The target is a glutaredoxin domain-containing protein from Spizellomyces, and the binder is a nanobody of 120 residues, each numbered sequentially along its chain.

Target sequence: MAARYTLYHHPTCSKSINALTHLQTRLQPTSFNAVIYTTTPPTAQTLKEVFALLPKTQLPTAVRPDECSEAERAQVQNGSVDDVVDVVMVDIVKRLQRPILVDWIAGKAAVGRPMDQILELLEENKE

Starting binder sequence: EVQLVESGGGLVQAGGSLRLSCAASGFTLSNADTYWYRQAPGKEREWVAAIEDDGGAFYADSVKGRFTISRDNSKNTVYLQMNSLKPEDTAVYYCNVLNQISDSRVENYWGQGTQVTVSS

Folding the sequences together gives this model.
Amino acid sequence: MAARYTLYHHPTCSKSINALTHLQTRLQPTSFNAVIYTTTPPTAQTLKEVFALLPKTQLPTAVRPDECSEAERAQVQNGSVDDVVDVVMVDIVKRLQRPILVDWIAGKAAVGRPMDQILELLEENKE
Amino acid sequence: EVQLVESGGGLVQAGGSLRLSCAASGFTLSNADTYWYRQAPGKEREWVAAIEDDGGAFYADSVKGRFTISRDNSKNTVYLQMNSLKPEDTAVYYCNVLNQISDSRVENYWGQGTQVTVSS
């Protein structure tokens, strides 16, 4: 059975650990999957699906700017989903911003910086 | 030695106020993320409030407008000001600090808890 939520998780990142804690305290374990992308990276195709679900304002924040050149940062700020994925896939372990939460049922995603973007996604999807 | 010590709990009438403190020793809070959780008897632990390393403050819906989290770096202490307290705020309150040492190392600290009891 596919989980409703996927968290793209970094196990030594404080904000990613906190996001995982929220999922563990609010959801049944079968409702979400935590992907440790530093050891099990998603494919470029999966990232395209995930990044397409982000609000436009959040898409550039899905990349860690300190890991990118000035030209790459400009490409992320002005680029399409495909452009942003291309930048991340150069070194996904260092470049992917975390945490990222996906709700596959609602077709939405959020970057957990600030943390309330993930909290709002969880609250919006309550029925 | 690392310690987190919560204080400031107690018994208060509904509508009253308390200020909780989470004082750290052995490390500095200024670059850490600090969270308040609470656990009432027979209930699961729930998140209450957060102050992130950049000073951003966030609150659970049940406490928005009543509680304020803040950090005083000179005293190495995080505060939770709790106003307009209700009996359903009765719980043991815990502070949790995630101290990011490097990309590959994070330290996760919990305090011992402080009891808050709100009488009707």

Every structure and effect described here is a structural model's prediction, plausible but not verified by experiment.

## Trial 1: D33Y

The edit replaces Asp33, in CDR1 of the starting design, with tyrosine. Asp33 hydrogen-bonds to the target's Ser14 and forms a salt bridge with the target's Lys15. The reading of D33Y is a probable, and large, loss in affinity, so Asp33 stays. The model does not settle on a placement for Tyr33, so no new contacts can be described. A likely reason is charge: tyrosine is neutral and cannot replace the salt bridge to Lys15.

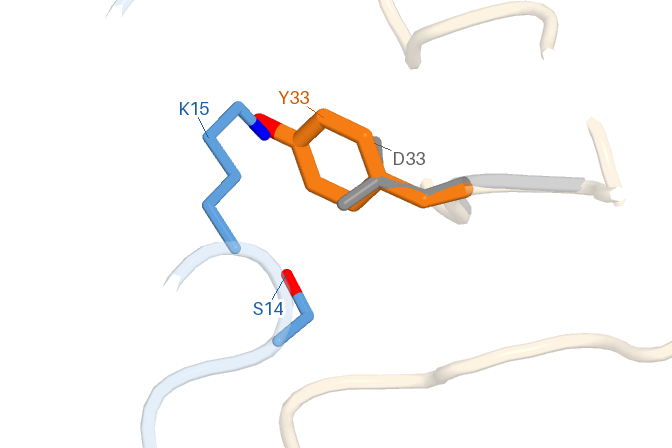
D33Y laid onto the earlier design's pose, with the old side chain in gray, the new one in orange and target residues Ser14 and Lys15 in blue. Here and below, any dashes link polar atoms that lie close in one sampled model; the text goes by what most predictions agree on, which may be fewer bonds.

## Trial 2: D53W

This edit turns Asp53, in CDR2, into tryptophan. In the starting design, still the best so far, Asp53 forms a salt bridge with the target's Lys15, the same lysine that Asp33 engages. When D53W is introduced into the best design so far, predicted binding declines sharply, and the edit is dropped. Trp53 has no reliable modelled position. The loss probably reflects the exchange of a small acid, matched to a lysine, for a bulky side chain with no charge.

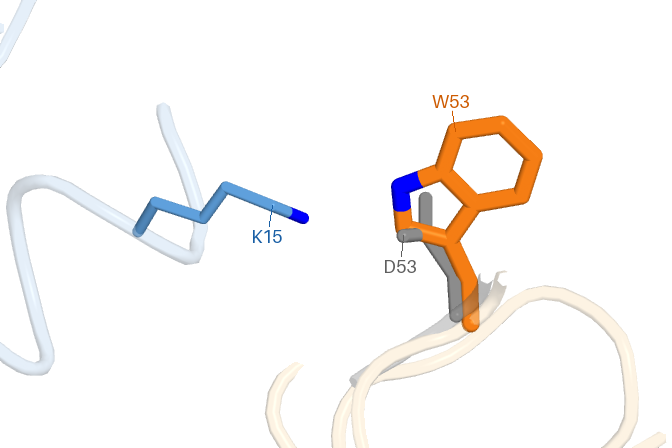
D53W laid onto the earlier design's pose, with target residue Lys15.

## Trial 3: E52D

Glu52, also in CDR2, becomes aspartate. In the starting design the glutamate side chain lies against the target's Met115. Introduced into the best design so far, E52D produces a large predicted loss in binding, and Glu52 is kept. The interface around Asp52 is not modelled with confidence. The charge is unchanged and only the length differs, so the shorter side chain perhaps reaches the target less well.

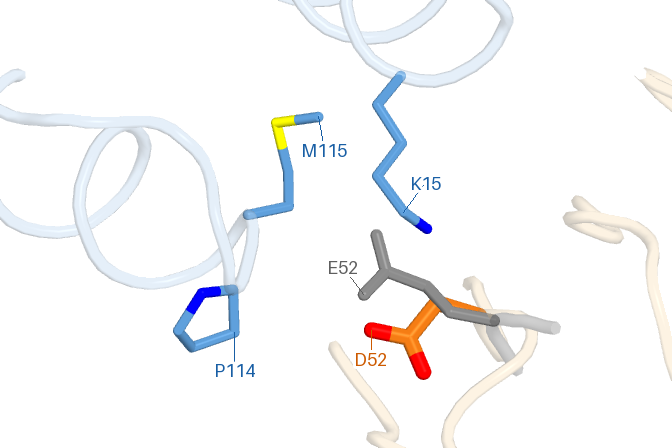
E52D, with target residues Lys15, Pro114 and Met115.

## Trial 4: L98I

The edit changes Leu98, in CDR3, to isoleucine. Leu98 makes contact with the target's Ser14 and Ile17, on a helix. Introduce L98I and what you get is a steep predicted decline in binding; leucine remains. The model gives no dependable pose for Ile98. The two side chains are equally greasy and equal in size, so shape is the likelier issue: isoleucine branches closer to the backbone and may fit this spot less well.

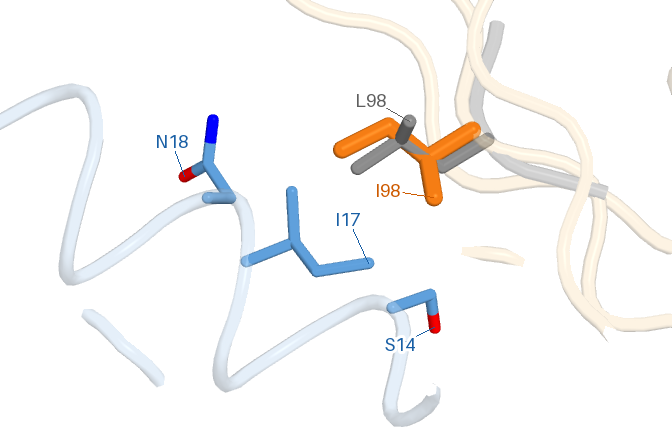
L98I, with target residues Ser14, Ile17 and Asn18.

## Trial 5: F58I

Here Phe58, in CDR2, becomes isoleucine. The phenylalanine ring rests against the target's Pro114, Met115 and Asp116. The reading of F58I is again a probable loss in affinity, and a large one, so the starting design is still the best so far. Where Ile58 would sit is left uncertain by the model. Isoleucine is hydrophobic but smaller and not aromatic, so it probably covers less of this surface than the ring does.

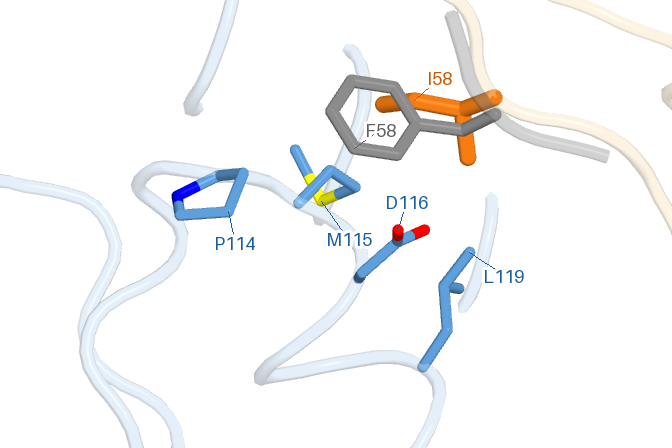
F58I, with target residues Pro114, Met115, Asp116 and Leu119.

## Trial 6: Y35K

Tyr35, in CDR1, is replaced by lysine. The tyrosine packs against the target's Asn18 and Met115. When Y35K is introduced into the best design so far, predicted binding improves, and the edit is carried forward. Lys35 now hydrogen-bonds to the target's Asn18. Around it, Asp33 gains a hydrogen bond to Asn18, Trp47 reaches Thr21 and Glu52 reaches Lys15, while Tyr37 gives up Thr21 and Trp47 gives up Met115 and Leu119. The polar link to Asn18 may contribute, but with so many contacts shifting together, its share cannot be isolated.

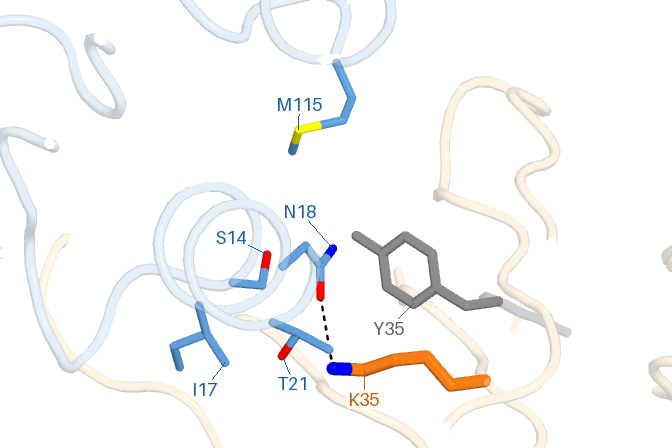
Y35K, with target residues Ser14, Ile17, Asn18, Thr21 and Met115.

## Trial 7: V106Y

With Lys35 in place, the next edit converts Val106, in CDR3, to tyrosine. In this design Val106 packs on the target's Thr12. Introduced into the best design so far, V106Y produces a large predicted loss in binding, and valine stays. No trustworthy position emerges for Tyr106. Tyrosine is much larger than valine, and the space beside Thr12 may not accommodate it.

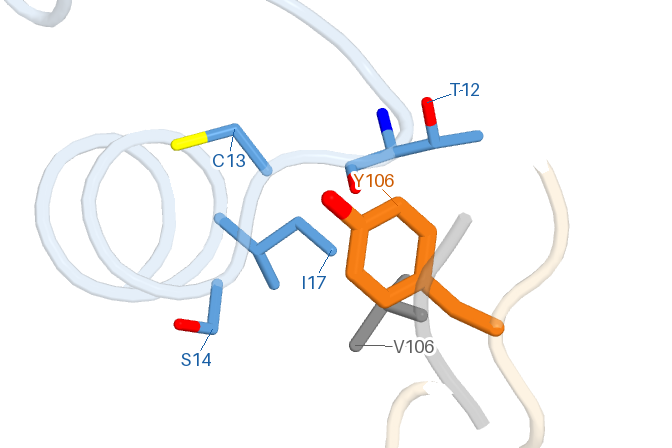
V106Y laid onto the earlier design's pose, with target residues Thr12, Cys13, Ser14 and Ile17.

## Trial 8: D54N

This edit changes Asp54, in CDR2, to asparagine, a side chain of nearly the same size but without the negative charge. Asp54 sits at the edge of the interface and only grazes the target's Pro114. Introduce D54N and what you get is a predicted improvement in binding, so Asn54 joins Lys35 in the best design so far. Asn54 touches Pro114 just as lightly as its predecessor, and no other contact changes. The contacts therefore do not explain the gain; removing the charge is the only obvious difference.

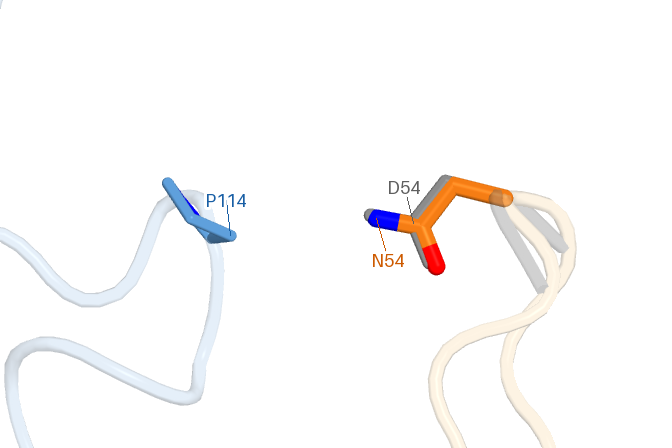
D54N, with target residue Pro114.

## Trial 9: E52V

Position 52 is edited again, this time from glutamate to valine. Since Y35K, Glu52 has had more to do: it packs on the target's Lys15 and Met115 and hydrogen-bonds to Asn18. The reading of E52V is a probable loss in affinity, large in size, and Glu52 is retained. Val52 cannot be placed with confidence. Valine is short and nonpolar, so it can neither make the hydrogen bond to Asn18 nor offer a negative charge near Lys15.

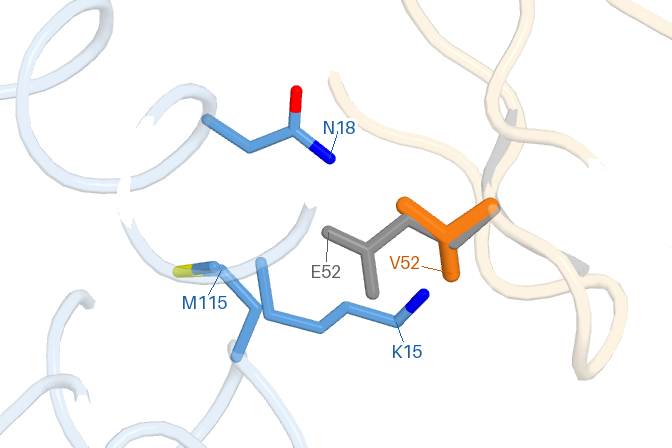
E52V laid onto the earlier design's pose, with target residues Lys15, Asn18 and Met115.

## Trial 10: V106R

Val106 is edited to arginine, in a design where it still packs on the target's Thr12. When V106R is introduced into the best design so far, predicted binding falls steeply, and the edit is not kept. The model offers no firm pose for Arg106. Like the tyrosine tried earlier here, arginine is far bulkier than valine, which suggests that size is a problem at this position; its added charge may matter too.

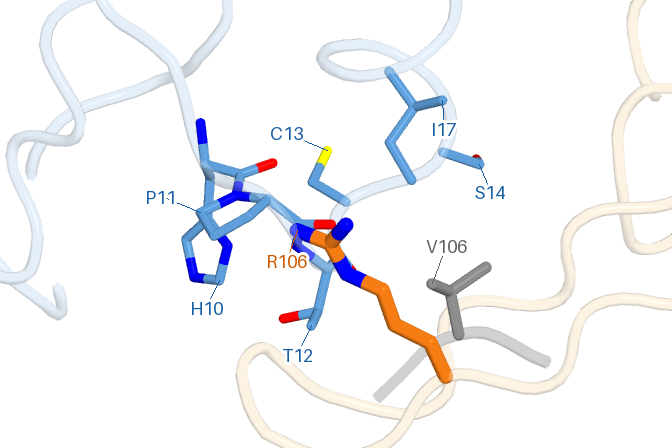
V106R laid onto the earlier design's pose, with target residues His10, Pro11, Thr12, Cys13, Ser14 and Ile17.

## Trial 11: F58T

Phe58 becomes threonine. In the best design so far the ring packs on four target residues: His22, Met115, Asp116 and Leu119. Introduced into that design, F58T produces a large predicted loss in binding, and phenylalanine stays. Thr58 keeps only the contact with Leu119. Elsewhere, Glu52 loses its hydrogen bond to Asn18, and the binder's Lys64 moves away from the like-charged Arg26 of the target. The likely reason is size, since threonine is too small to cover what the ring covers.

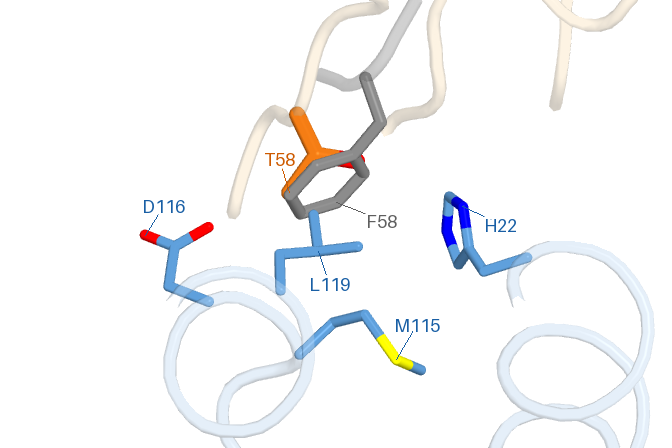
F58T, with target residues His22, Met115, Asp116 and Leu119.

## Trial 12: E52F

Glu52 is edited to phenylalanine, replacing a side chain that packs on the target's Lys15 and Met115 and hydrogen-bonds to Asn18. Introduce E52F and what you get is a steep predicted decline in binding; Glu52 remains. Phe52 packs on Met115 and Leu119 instead. Asp103 gains a backbone hydrogen bond to Thr12 and Val106 gains contact with Ser14, but Asp33 loses its hydrogen bond to Ser14, Trp47 loses Thr21 and Phe58 loses Met115. Greasy contact apparently does not make up for the lost polar and charged character.

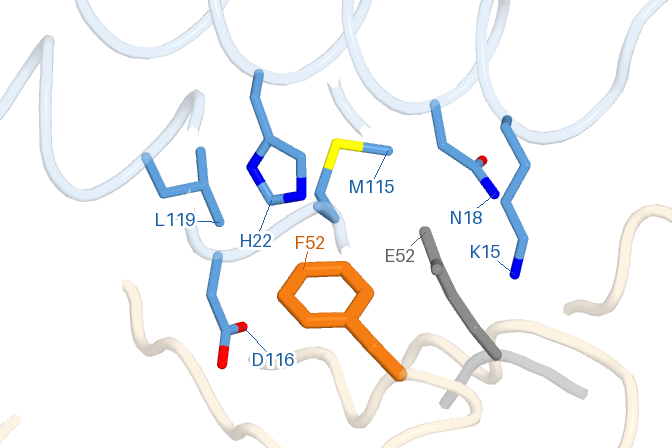
E52F, with target residues Lys15, Asn18, His22, Met115, Asp116 and Leu119.

## Trial 13: N54G

Asn54, the residue introduced by D54N, is changed to glycine. It does no more than brush the target's Pro114. The reading of N54G is a probable loss in affinity, and a large one, so asparagine is kept. Gly54 has no lasting contact with the target. Glu52 loses both its hydrogen bond to Asn18 and its packing on Met115, and Asp103 loses a backbone hydrogen bond to Arg98. Glycine makes a chain more flexible, so the edit may loosen CDR2 and disturb its neighbor Glu52.

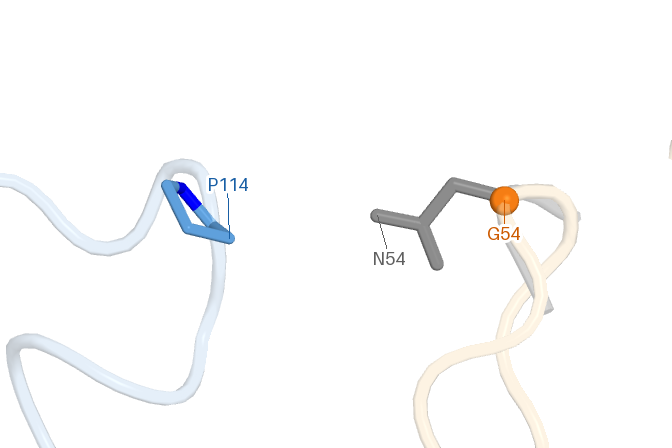
N54G, with target residue Pro114.

## Trial 14: L98I

The leucine-to-isoleucine edit at position 98 returns, now in a design carrying Lys35 and Asn54. Leu98 still packs on the target's Ser14 and Ile17. When L98I is introduced into the best design so far, predicted binding declines, plainly but less drastically than in the starting design. Leucine stays. Ile98 touches the same two residues, while Lys35 gains a hydrogen bond to Thr21 and Glu52 a salt bridge with Lys15. These contacts do not account for the loss; a poorer fit of the branched side chain remains possible.

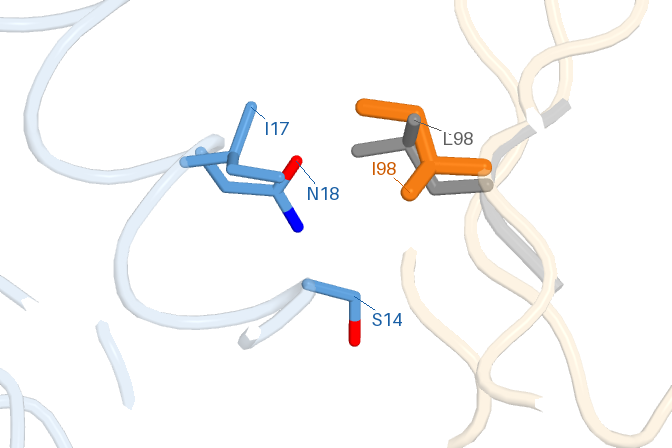
L98I in the later design, with target residues Ser14, Ile17 and Asn18.

## Trial 15: Q100K

Gln100, in CDR3, becomes lysine. The glutamine side chain hydrogen-bonds to the backbone of the target's Thr12 and Ser14 and to the side chain of Ser14, and it packs on Cys13. Introduced into the best design so far, Q100K produces a large predicted loss in binding, and the edit is discarded. The binder settles in a different pose, in which Lys100 makes only slight contact with Thr21. Lysine cannot reproduce glutamine's paired ability to donate and accept hydrogen bonds, which may be why the original arrangement is lost.

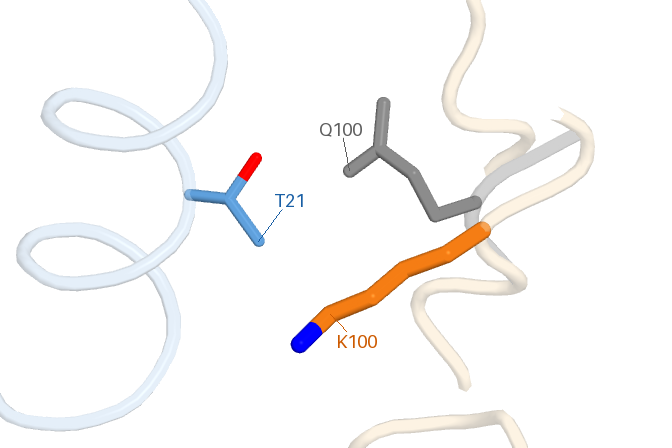
Q100K, with the old binder laid onto the new pose and target residue Thr21.

## The final design and what this target wants

The best design overall is the starting sequence with two edits, Y35K and D54N, and it is predicted to bind far better than the start.

Final binder sequence: EVQLVESGGGLVQAGGSLRLSCAASGFTLSNADTKWYRQAPGKEREWVAAIEDNGGAFYADSVKGRFTISRDNSKNTVYLQMNSLKPEDTAVYYCNVLNQISDSRVENYWGQGTQVTVSS

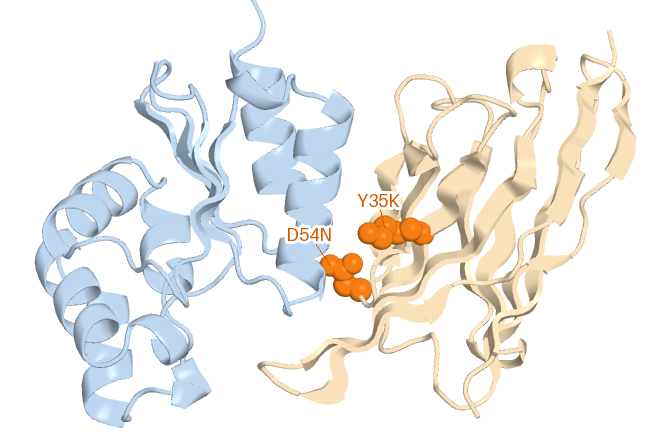
The whole final complex, with the target in pale blue, the binder in pale orange and the side chains that differ from the start as orange spheres.

The predictions favor acids facing the target's Lys15. Asp33 and Asp53 both form salt bridges with it, and the large neutral aromatics tried there are disfavored. Position 52 calls for glutamate in particular: aspartate keeps the charge but is shorter, while valine and phenylalanine lose it, and all three fare far worse.

Position 58 favors a large aromatic ring against His22, Met115, Asp116 and Leu119; neither isoleucine nor threonine suffices. Position 98 favors leucine over isoleucine in both designs tested. Position 106 favors something small and hydrophobic beside Thr12, and bulky replacements are best avoided. Position 100 favors glutamine, whose hydrogen bonds to Thr12 and Ser14 appear to help fix the pose.

At position 35, lysine is preferred to tyrosine, plausibly through Asn18. At position 54, asparagine is preferred to both aspartate and glycine, although its direct contact is too slight to say why. Trp47 and Asp103 also make contacts in the final model, the latter through salt bridges with Arg64 and Arg98, but neither was varied, so their importance remains an inference.